Researcher: The target is ribonuclease HI from an unclassified Lactobacillus: MQLYTDAATTPANHQSAAGILLVEAGKQHQFKQVLPPSDNHTAEFLAAIAGFKLILDTYGPNQAVFFFTDSQVVAESVSKAYSKSFSVELKTLLHLQDQCQVVITRWIPESENHGAHQLAQQGLHLKA

The starting nanobody, numbered sequentially like the target, is: QVQLVESGGGLVQAGGSLRLSCVVSGSVSNIFSIGWYRQAPGKQRELVAAIIVDVLISYVDSVKGRFTISKDNAKKTVYLQMNSLKPEDTADYFCNLELLSKSGGDVWGQGTQVTVSS

Here is the predicted structure of the unmutated complex.
């Protein structure tokens, strides 16, 4: 299955939301998730965490996942299994990924992540 | 159907402590986070503290080092220990459970008032 995540953060008050697009058996499943107020890099990690938790809760362990993110920090941290600034977020993400059968993490440009981006923007408007 | 019931609010002098409790009843799946928000008169509701995917803990900067969020899974209860309380902590405190859903969903408690006198 394919997982696309993105985050949106409002600069003024750090309101944050995640957009999650899951492609499974040729069908798109779209999710929006309000996140705790976060800087943009933290919000990208939380969006990825939400995406993998959704997969594990819905489909169970041992899934094969192609994970796409436009966050260079997330993609590089996963590739190196190391982050100086985001070690707790990365550890949490890797723990969720380890419950999958296999995860291939790939960086993509923002222009190729439009679906998750739109969902993240919509998520910013879920607050009353 | 899920219900959240807060308790533990009240009147306390500055420098004092309170412990808020939130009891979760019912069955729920796809929980992303559970935590506490607060709303002071004339202000927007803001996050105070959250437990995300059972492991990540987040606090708003103004409460770091003073407030501690925790949970007891056996009792289905989430706690907010509030120490070194200040008048600016005066607000209605709400328990919130955020769900992963296609439309974005959450569950709110009715709130508990915390008043901190100087």
């Amino acid at each position: 299955m394919q997982l696309y995540t993105d985050a949106a953060t409002t600069p003024a008050n750090h309101q944050s939301a995640a957009g999650i697009l899951l492609v499974e058996a040729g069908k798109q499943h779209q999710f929006k998730q309000v996140l705790p107020p976060s800087d943009n890099h933290t919000a990208e990690f939380l969006a990825a965490i939400a995406g993998f938790k959704l997969i594990l809760d819905t489909y169970g362990p041992n899934q094969a996942v192609f994970f796409f993110t436009d966050s260079q920090v997330v993609a590089e941290s996963v590739s190196k299994a190391y982050s100086k600034s985001f070690s707790v977020e990365l550890k949490t993400l890797l723990h969720l990924q380890d419950q999958c059968q296999v995860v291939i993490t790939r960086w993509i440009p923002e222009s190729e992540n439009h679906g998750a981006h739109q969902l993240a923007q919509q998520g910013l408007h879920l607050k009353a | 159907q899920v219900q959240l019931v807060e308790s533990g609010g009240g009147l306390v002098q500055a420098g004092g402590s309170l412990r808020l409790s939130c009891v979760v009843s019912g069955s729920v799946s796809n929980i992303f986070s559970i935590g506490w928000y607060r709303q002071a008169p004339g202000k927007q509701r803001e996050l105070v503290a959250a437990i995300i995917v059972d492991v990540l803990i987040s606090y708003v900067d103004s409460v770091k080092g003073r407030f501690t969020i925790s949970k007891d899974n056996a009792k289905k209860t989430v706690y907010l220990q509030m120490n070194s309380l200040k008048p600016e902590d005066t607000a209605d405190y709400f328990c919130n459970l955020e769900l992963l859903s296609k439309s974005g969903g959450d569950v709110w408690g009715q709130g508990t008032q915390v008043t901190v006198s100087s």

Modeller: All structures and effects on binding here are computed predictions, not measurements.

Researcher: Binder Asn30 grazes target Asp57, and binder Phe32 rests against target Gln33, Leu35 and Ala50. What affinity change is expected from N30Y with F32Y?

Modeller: A large decrease. No reliable pose emerges, so contacts cannot show which CDR1 substitution is responsible.

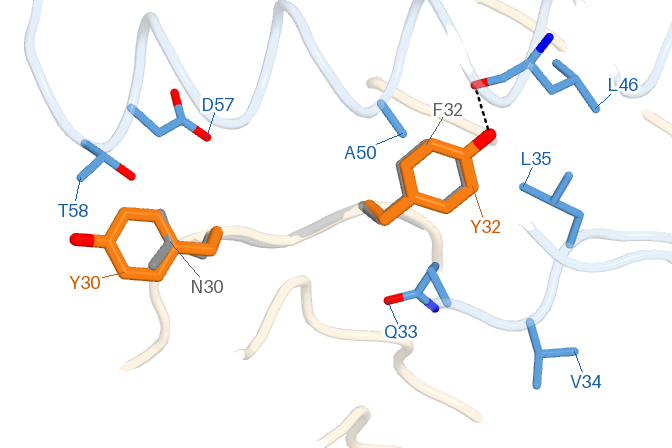
N30Y and F32Y near target Gln33, Leu35 and Asp57, with old side chains gray, new ones orange and target residues blue. Dashes in these pictures mark polar contacts in a single prediction; some don't hold up in repeat predictions, and the text doesn't count them.

Researcher: What does F32L alone, at that same patch, do to predicted engagement?

Modeller: It probably weakens it. Leucine keeps target Gln33 and Ala50 but loses Leu35, suggesting that the larger ring fills this patch better.

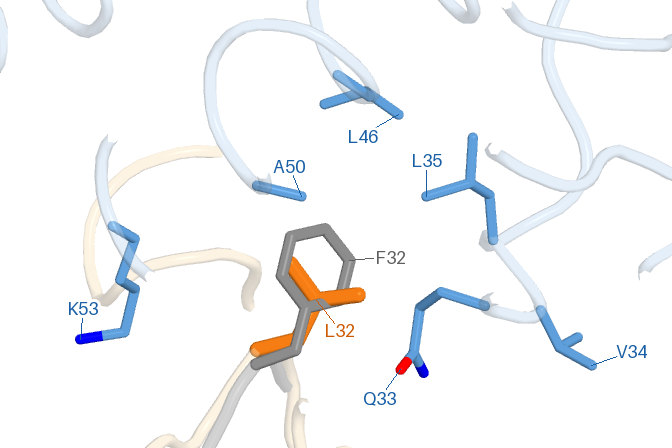
F32L beside target Gln33, Leu35 and Ala50.

Researcher: Binder Ser58 in CDR2 has no stable partner. Does S58K bind more tightly than the baseline?

Modeller: Yes, as modelled, and it becomes the baseline. Lysine only brushes target Pro37, Ser38 and Thr42. The benefit may be indirect: binder Phe32 gains target Leu46 and Ile49, and binder Leu99 gains a backbone hydrogen bond to target Gln33.

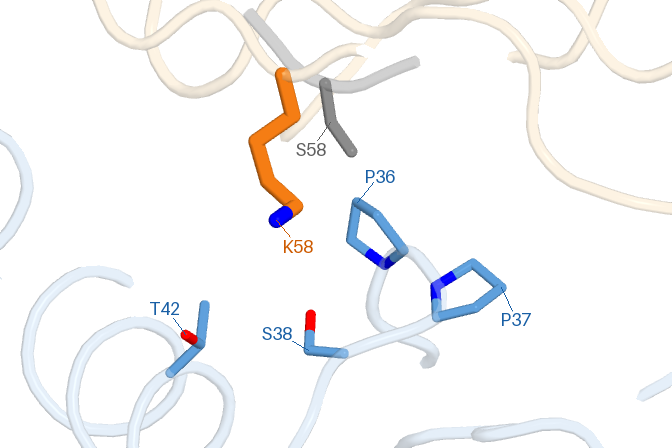
S58K beside target Pro37, Ser38 and Thr42.

Researcher: Binder Phe32 now contacts target Leu35, Leu46, Ile49 and Ala50. In CDR3, Glu98 meets target Leu35 and Pro36, Leu100 meets target Gln33, Ala50 and Lys53, and Ser101 skims the target's Phe31–Gln33 strand. Do F32T, E98M, L100M and S101T together enhance binding?

Modeller: No, predicted binding falls sharply, with no dependable pose. Losing the aromatic ring may contribute, but no substitution is isolated.

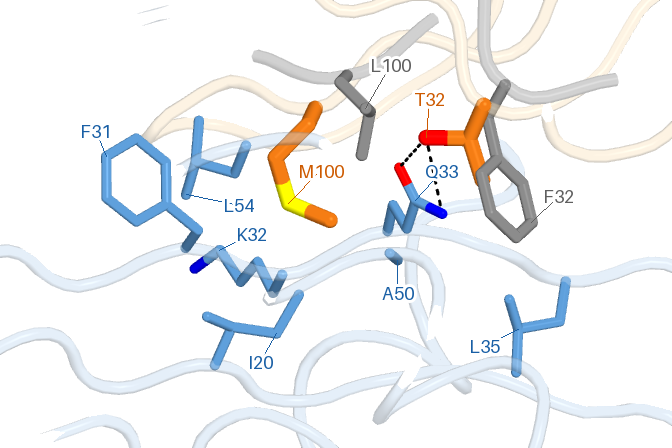
L100M and F32T near target Gln33, Leu35 and Ala50.

Researcher: Binder Gly105 in CDR3 grazes target Gln33. Does G105V damage binding?

Modeller: It doesn't; predicted binding is stable. Valine finds no lasting partner, and the baseline keeps glycine.

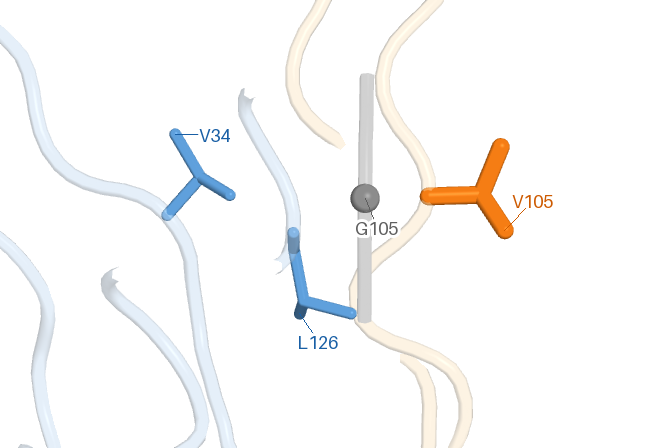
G105V near target Val34 and Leu126.

Researcher: Binder Lys102 lies against target Phe31, while binder Gly104 brushes target Lys32 and Leu126. True or false: K102L with G104T favors binding.

Modeller: False; modelled binding is essentially unaffected, and neither is kept. Leucine only grazes target Lys32 and Leu126, and threonine has no consistent contact. Gains and losses elsewhere may cancel.

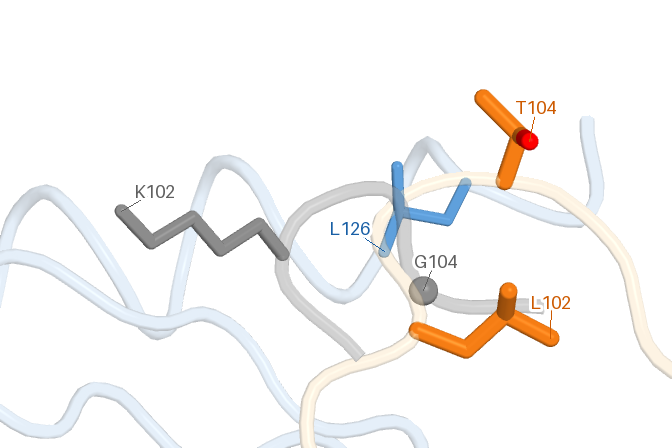
K102L and G104T near target Leu126, with the old binder overlaid on the new pose.

Researcher: Binder Ser101 only skims target Phe31, Lys32 and Gln33. What affinity change is expected from S101F?

Modeller: None to speak of, so serine stays. The ring contacts all three, plus target Ile20, Ala50 and Leu54. However, binder Phe32 loses target Leu46 and Ile49, so the variant seems to trade one set of contacts for another.

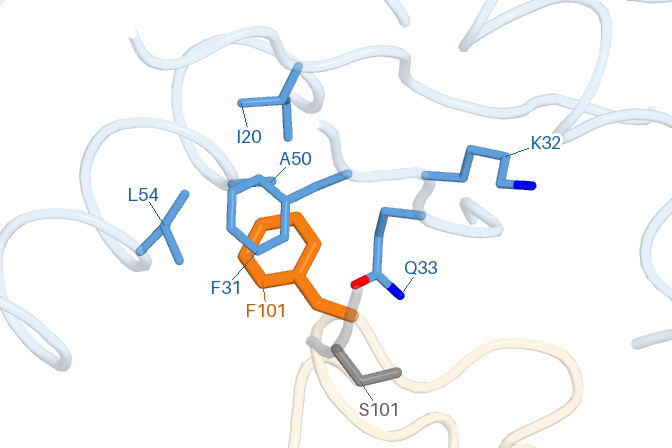
S101F among target Ile20, Phe31, Gln33 and Leu54.

Researcher: Binder Val55 in CDR2 lightly touches target Thr92. Predict the consequence of V55F for engagement.

Modeller: Probably no change, and valine stays. The ring settles against target His95, apparently without net benefit.

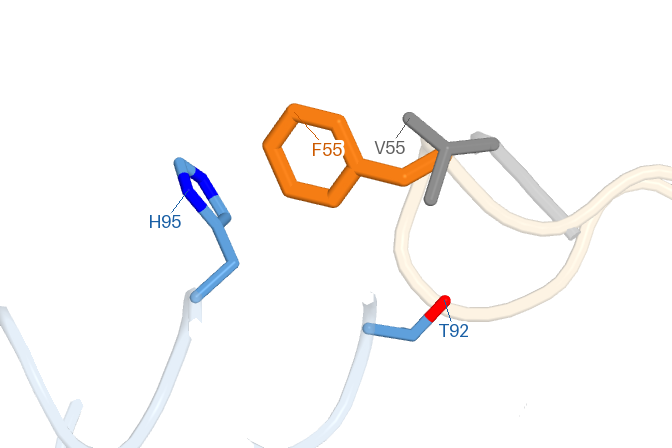
V55F beside target Thr92 and His95.

Researcher: Binder Ser103 in CDR3 brushes target Lys32 and Leu126. Does S103N bind more tightly than the baseline?

Modeller: No, about as tightly in the prediction, so it is not adopted. Asparagine makes the same glancing contacts.

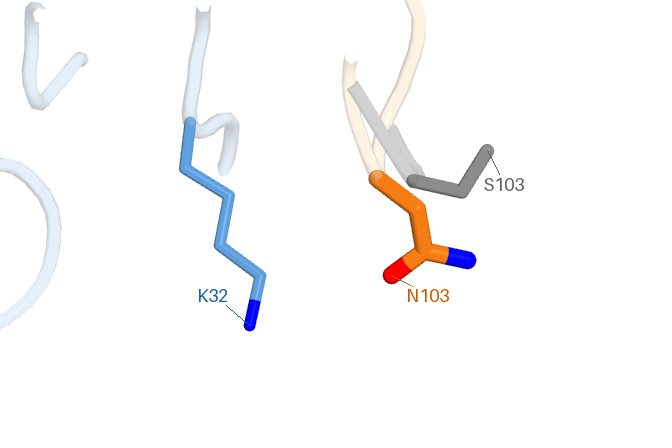
S103N beside target Lys32.

Researcher: Binder Phe32 and Leu100 both contact the target helix around Ala50. Does F32V with L100F enhance binding?

Modeller: No, it greatly reduces predicted binding and leaves no trustworthy pose. A ring at binder position 100 apparently cannot replace the one at 32, though either substitution could be harmful.

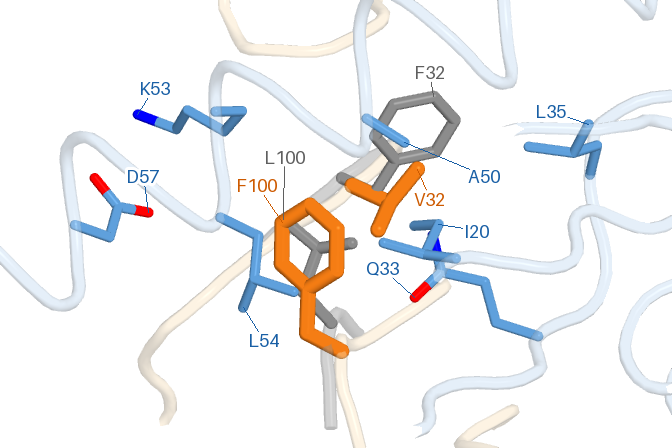
L100F and F32V near target Leu35, Ala50 and Lys53.

Researcher: Binder Leu56 contacts target Val88, while binder Phe32, Glu98 and Leu100 cover the target's Leu35 and Ala50 region. Do F32V, L56F, E98D and L100M together damage binding?

Modeller: They do; computed binding suffers badly. With four substitutions and no reliable pose, the cause remains unresolved.

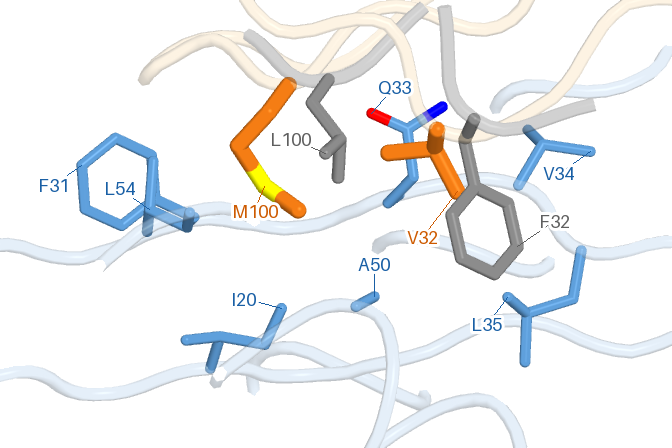
L100M and F32V near target Gln33, Leu35 and Ala50.

Researcher: Binder Val55 still grazes target Thr92, and binder Ser103 grazes target Lys32 and Leu126. True or false: V55I with S103N favors binding.

Modeller: True, as predicted, and both enter the baseline. Isoleucine nestles against target Thr92 and His95, asparagine's contacts remain light, and binder Lys102 gains a backbone hydrogen bond with target Lys32. Since S103N alone is neutral, isoleucine probably drives the gain, bridging two helix residues where phenylalanine engages one.

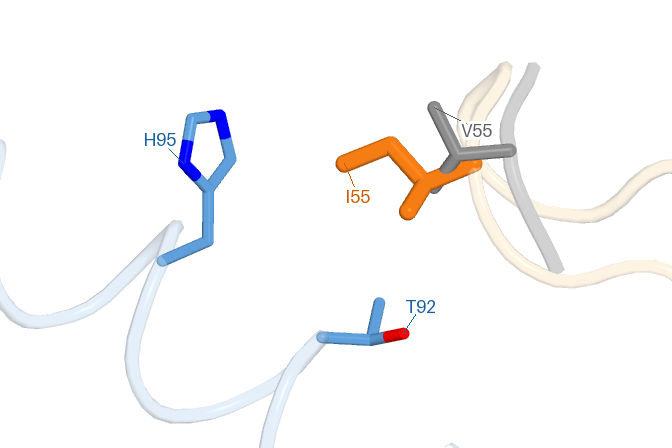
V55I beside target Thr92 and His95.

Researcher: The backbone of binder Leu99 hydrogen-bonds to target Gln33. What affinity change is expected from L99S?

Modeller: Hardly any, and leucine stays. Serine only brushes target Gln33, and binder Leu100 loses target Ala50, suggesting that neither lost interaction is essential.

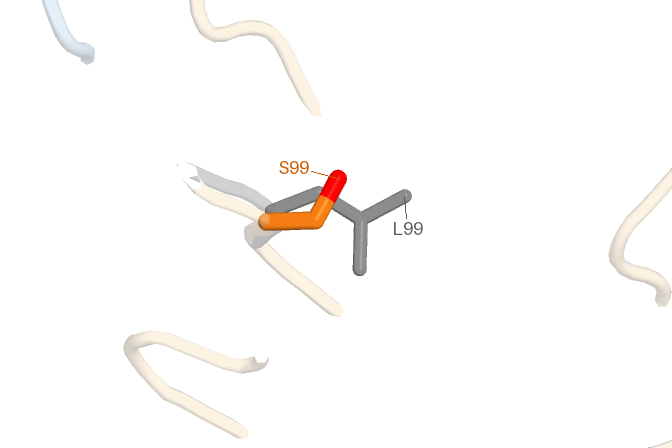
L99S, with no target residue close enough to draw.

Researcher: Binder Ile52 in CDR2 contacts target Pro36 and Leu46, and binder Glu98 lies along target Val34, Leu35 and Pro36. Predict how I52A with E98R affects engagement.

Modeller: Probably much weaker engagement. Alanine loses steady contact and arginine retains only target Val34. Contacts with target His95 and the Lys32 backbone also disappear. Lost hydrophobic packing, charge reversal or both could be responsible.

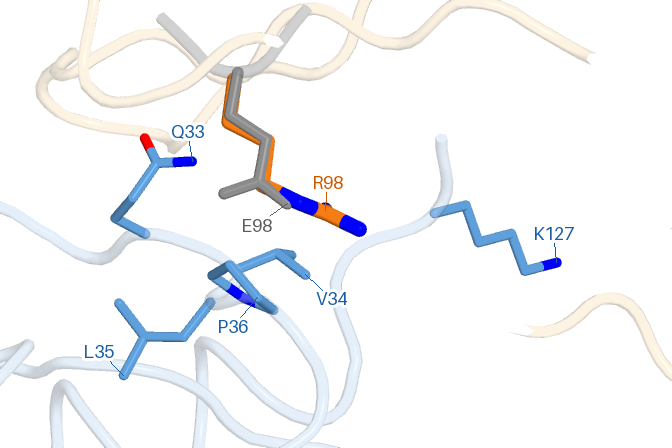
E98R near target Val34, Leu35 and Pro36.

Researcher: Binder Asp106 in CDR3 just reaches target Val34. Does D106Q bind more tightly than the baseline?

Modeller: Yes, it is predicted to, and it is carried forward. Glutamine rests against target Val34 and Ala128; a longer, uncharged side chain plausibly suits these nonpolar neighbors.

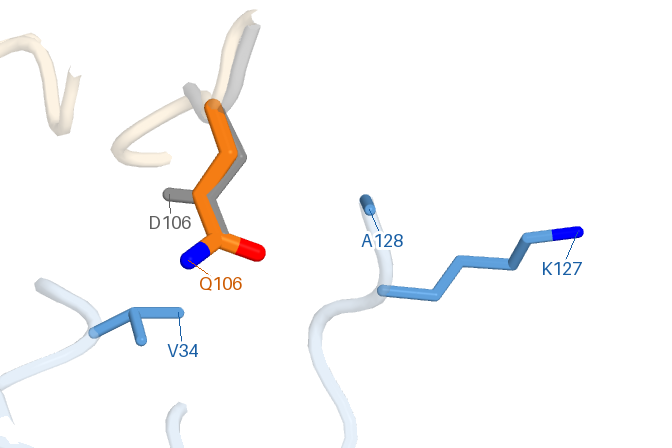
D106Q beside target Val34, Lys127 and Ala128.

Researcher: Binder Ser33 in CDR1 grazes target Pro36. Does S33Q enhance binding?

Modeller: No, it reduces modelled binding. Glutamine still only grazes that proline. Binder Lys58 gains a salt bridge to target Glu89, but binder Tyr37, Glu98 and Leu99 lose interactions with target Pro37, Pro36 and Gln33, respectively. The added bulk may disturb its neighbors.

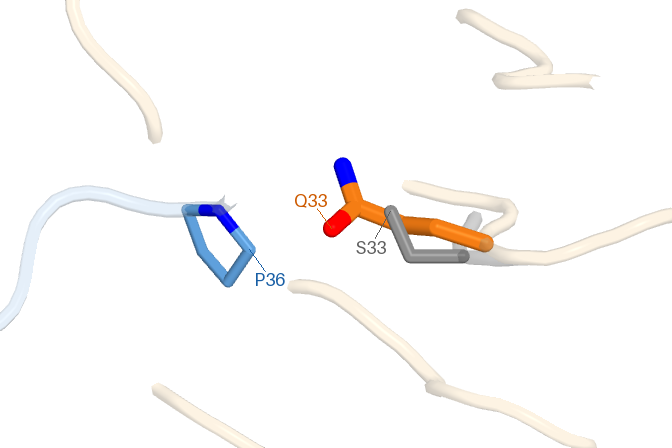
S33Q beside target Pro36.

Researcher: Binder Leu56 contacts target Val88, and binder Glu98 spans target Val34 to Pro36. Binder Leu99 hydrogen-bonds to target Gln33, and binder Lys102 meets target Phe31 and Lys32. Do L56M, E98Q, L99I and K102R together damage binding?

Modeller: They don't; predicted binding improves, and all four join the baseline. Methionine reaches target Leu46, Val88, Glu89 and Thr92. Arginine keeps lysine's contacts and adds a hydrogen bond to target His29. Glutamine retains target Val34 and Leu35, while isoleucine only brushes target Gln33. The added reach may help, but no single substitution can take credit.

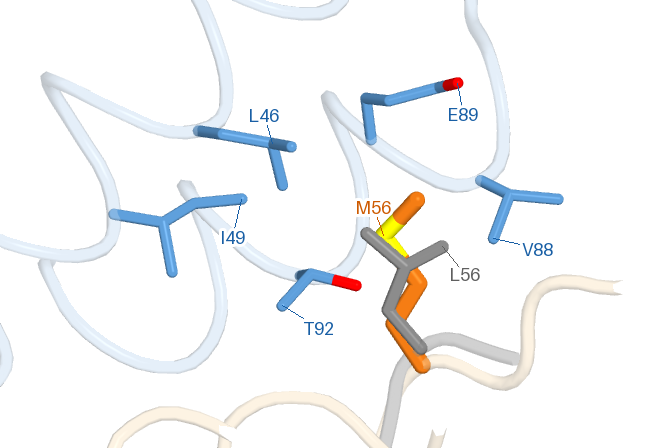
L56M among target Leu46, Val88, Glu89 and Thr92.

Researcher: Binder Gly105 still skims target Gln33. True or false: G105Y favors binding over the baseline.

Modeller: False; computed binding is about the same, so glycine stays. Like valine, tyrosine finds no steady partner, suggesting a peripheral position, although binder Gln106 loses target Ala128.

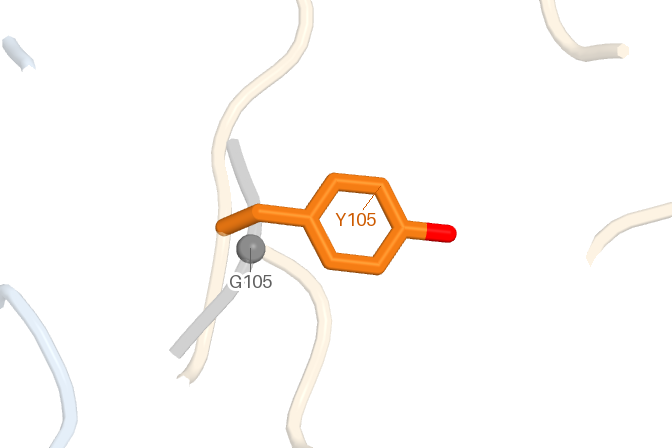
G105Y, with no target residue close enough to draw.

Researcher: Which design is best overall?

Modeller: The one carrying V55I, L56M, S58K, E98Q, L99I, K102R, S103N and D106Q, with a confidently modelled interface and far better predicted binding than the start: QVQLVESGGGLVQAGGSLRLSCVVSGSVSNIFSIGWYRQAPGKQRELVAAIIVDIMIKYVDSVKGRFTISKDNAKKTVYLQMNSLKPEDTADYFCNLQILSRNGGQVWGQGTQVTVSS

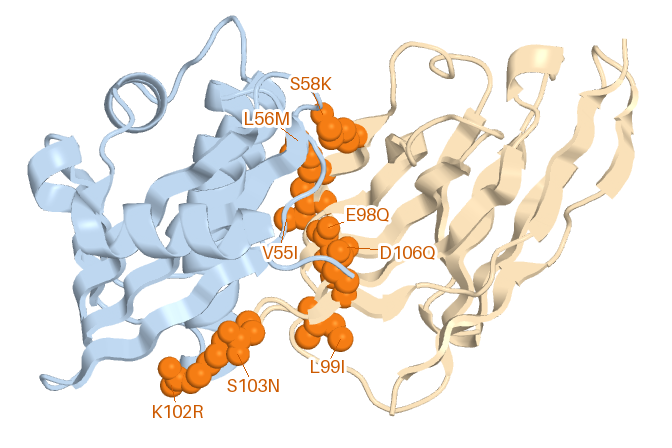
The final complex, with the target pale blue, the binder pale orange and substituted side chains as orange spheres.

Researcher: What does this target want from a binder?

Modeller: The predictions favor hydrophobic coverage of target Leu35, Pro36, Leu46, Ile49 and Ala50, supplied by binder Phe32, Ile52, Val53 and Leu100. Beside that core, aliphatic Ile55 and flexible Met56 in CDR2 cover the target helix from Val88 to His95.

In CDR3, the favored design pairs its backbone with target Lys32, extends Arg102 to target His29 and Phe31, and places uncharged Gln98 and Gln106 against target Val34 and Ala128, respectively.

The predictions argue against replacing binder Phe32: every variant doing so fares worse, though only F32L isolates the effect. They also disfavor glutamine at binder position 33, and I52A combined with E98R. Aromatic rings at binder positions 55, 101 or 105 bring no predicted gain, even where they add contacts.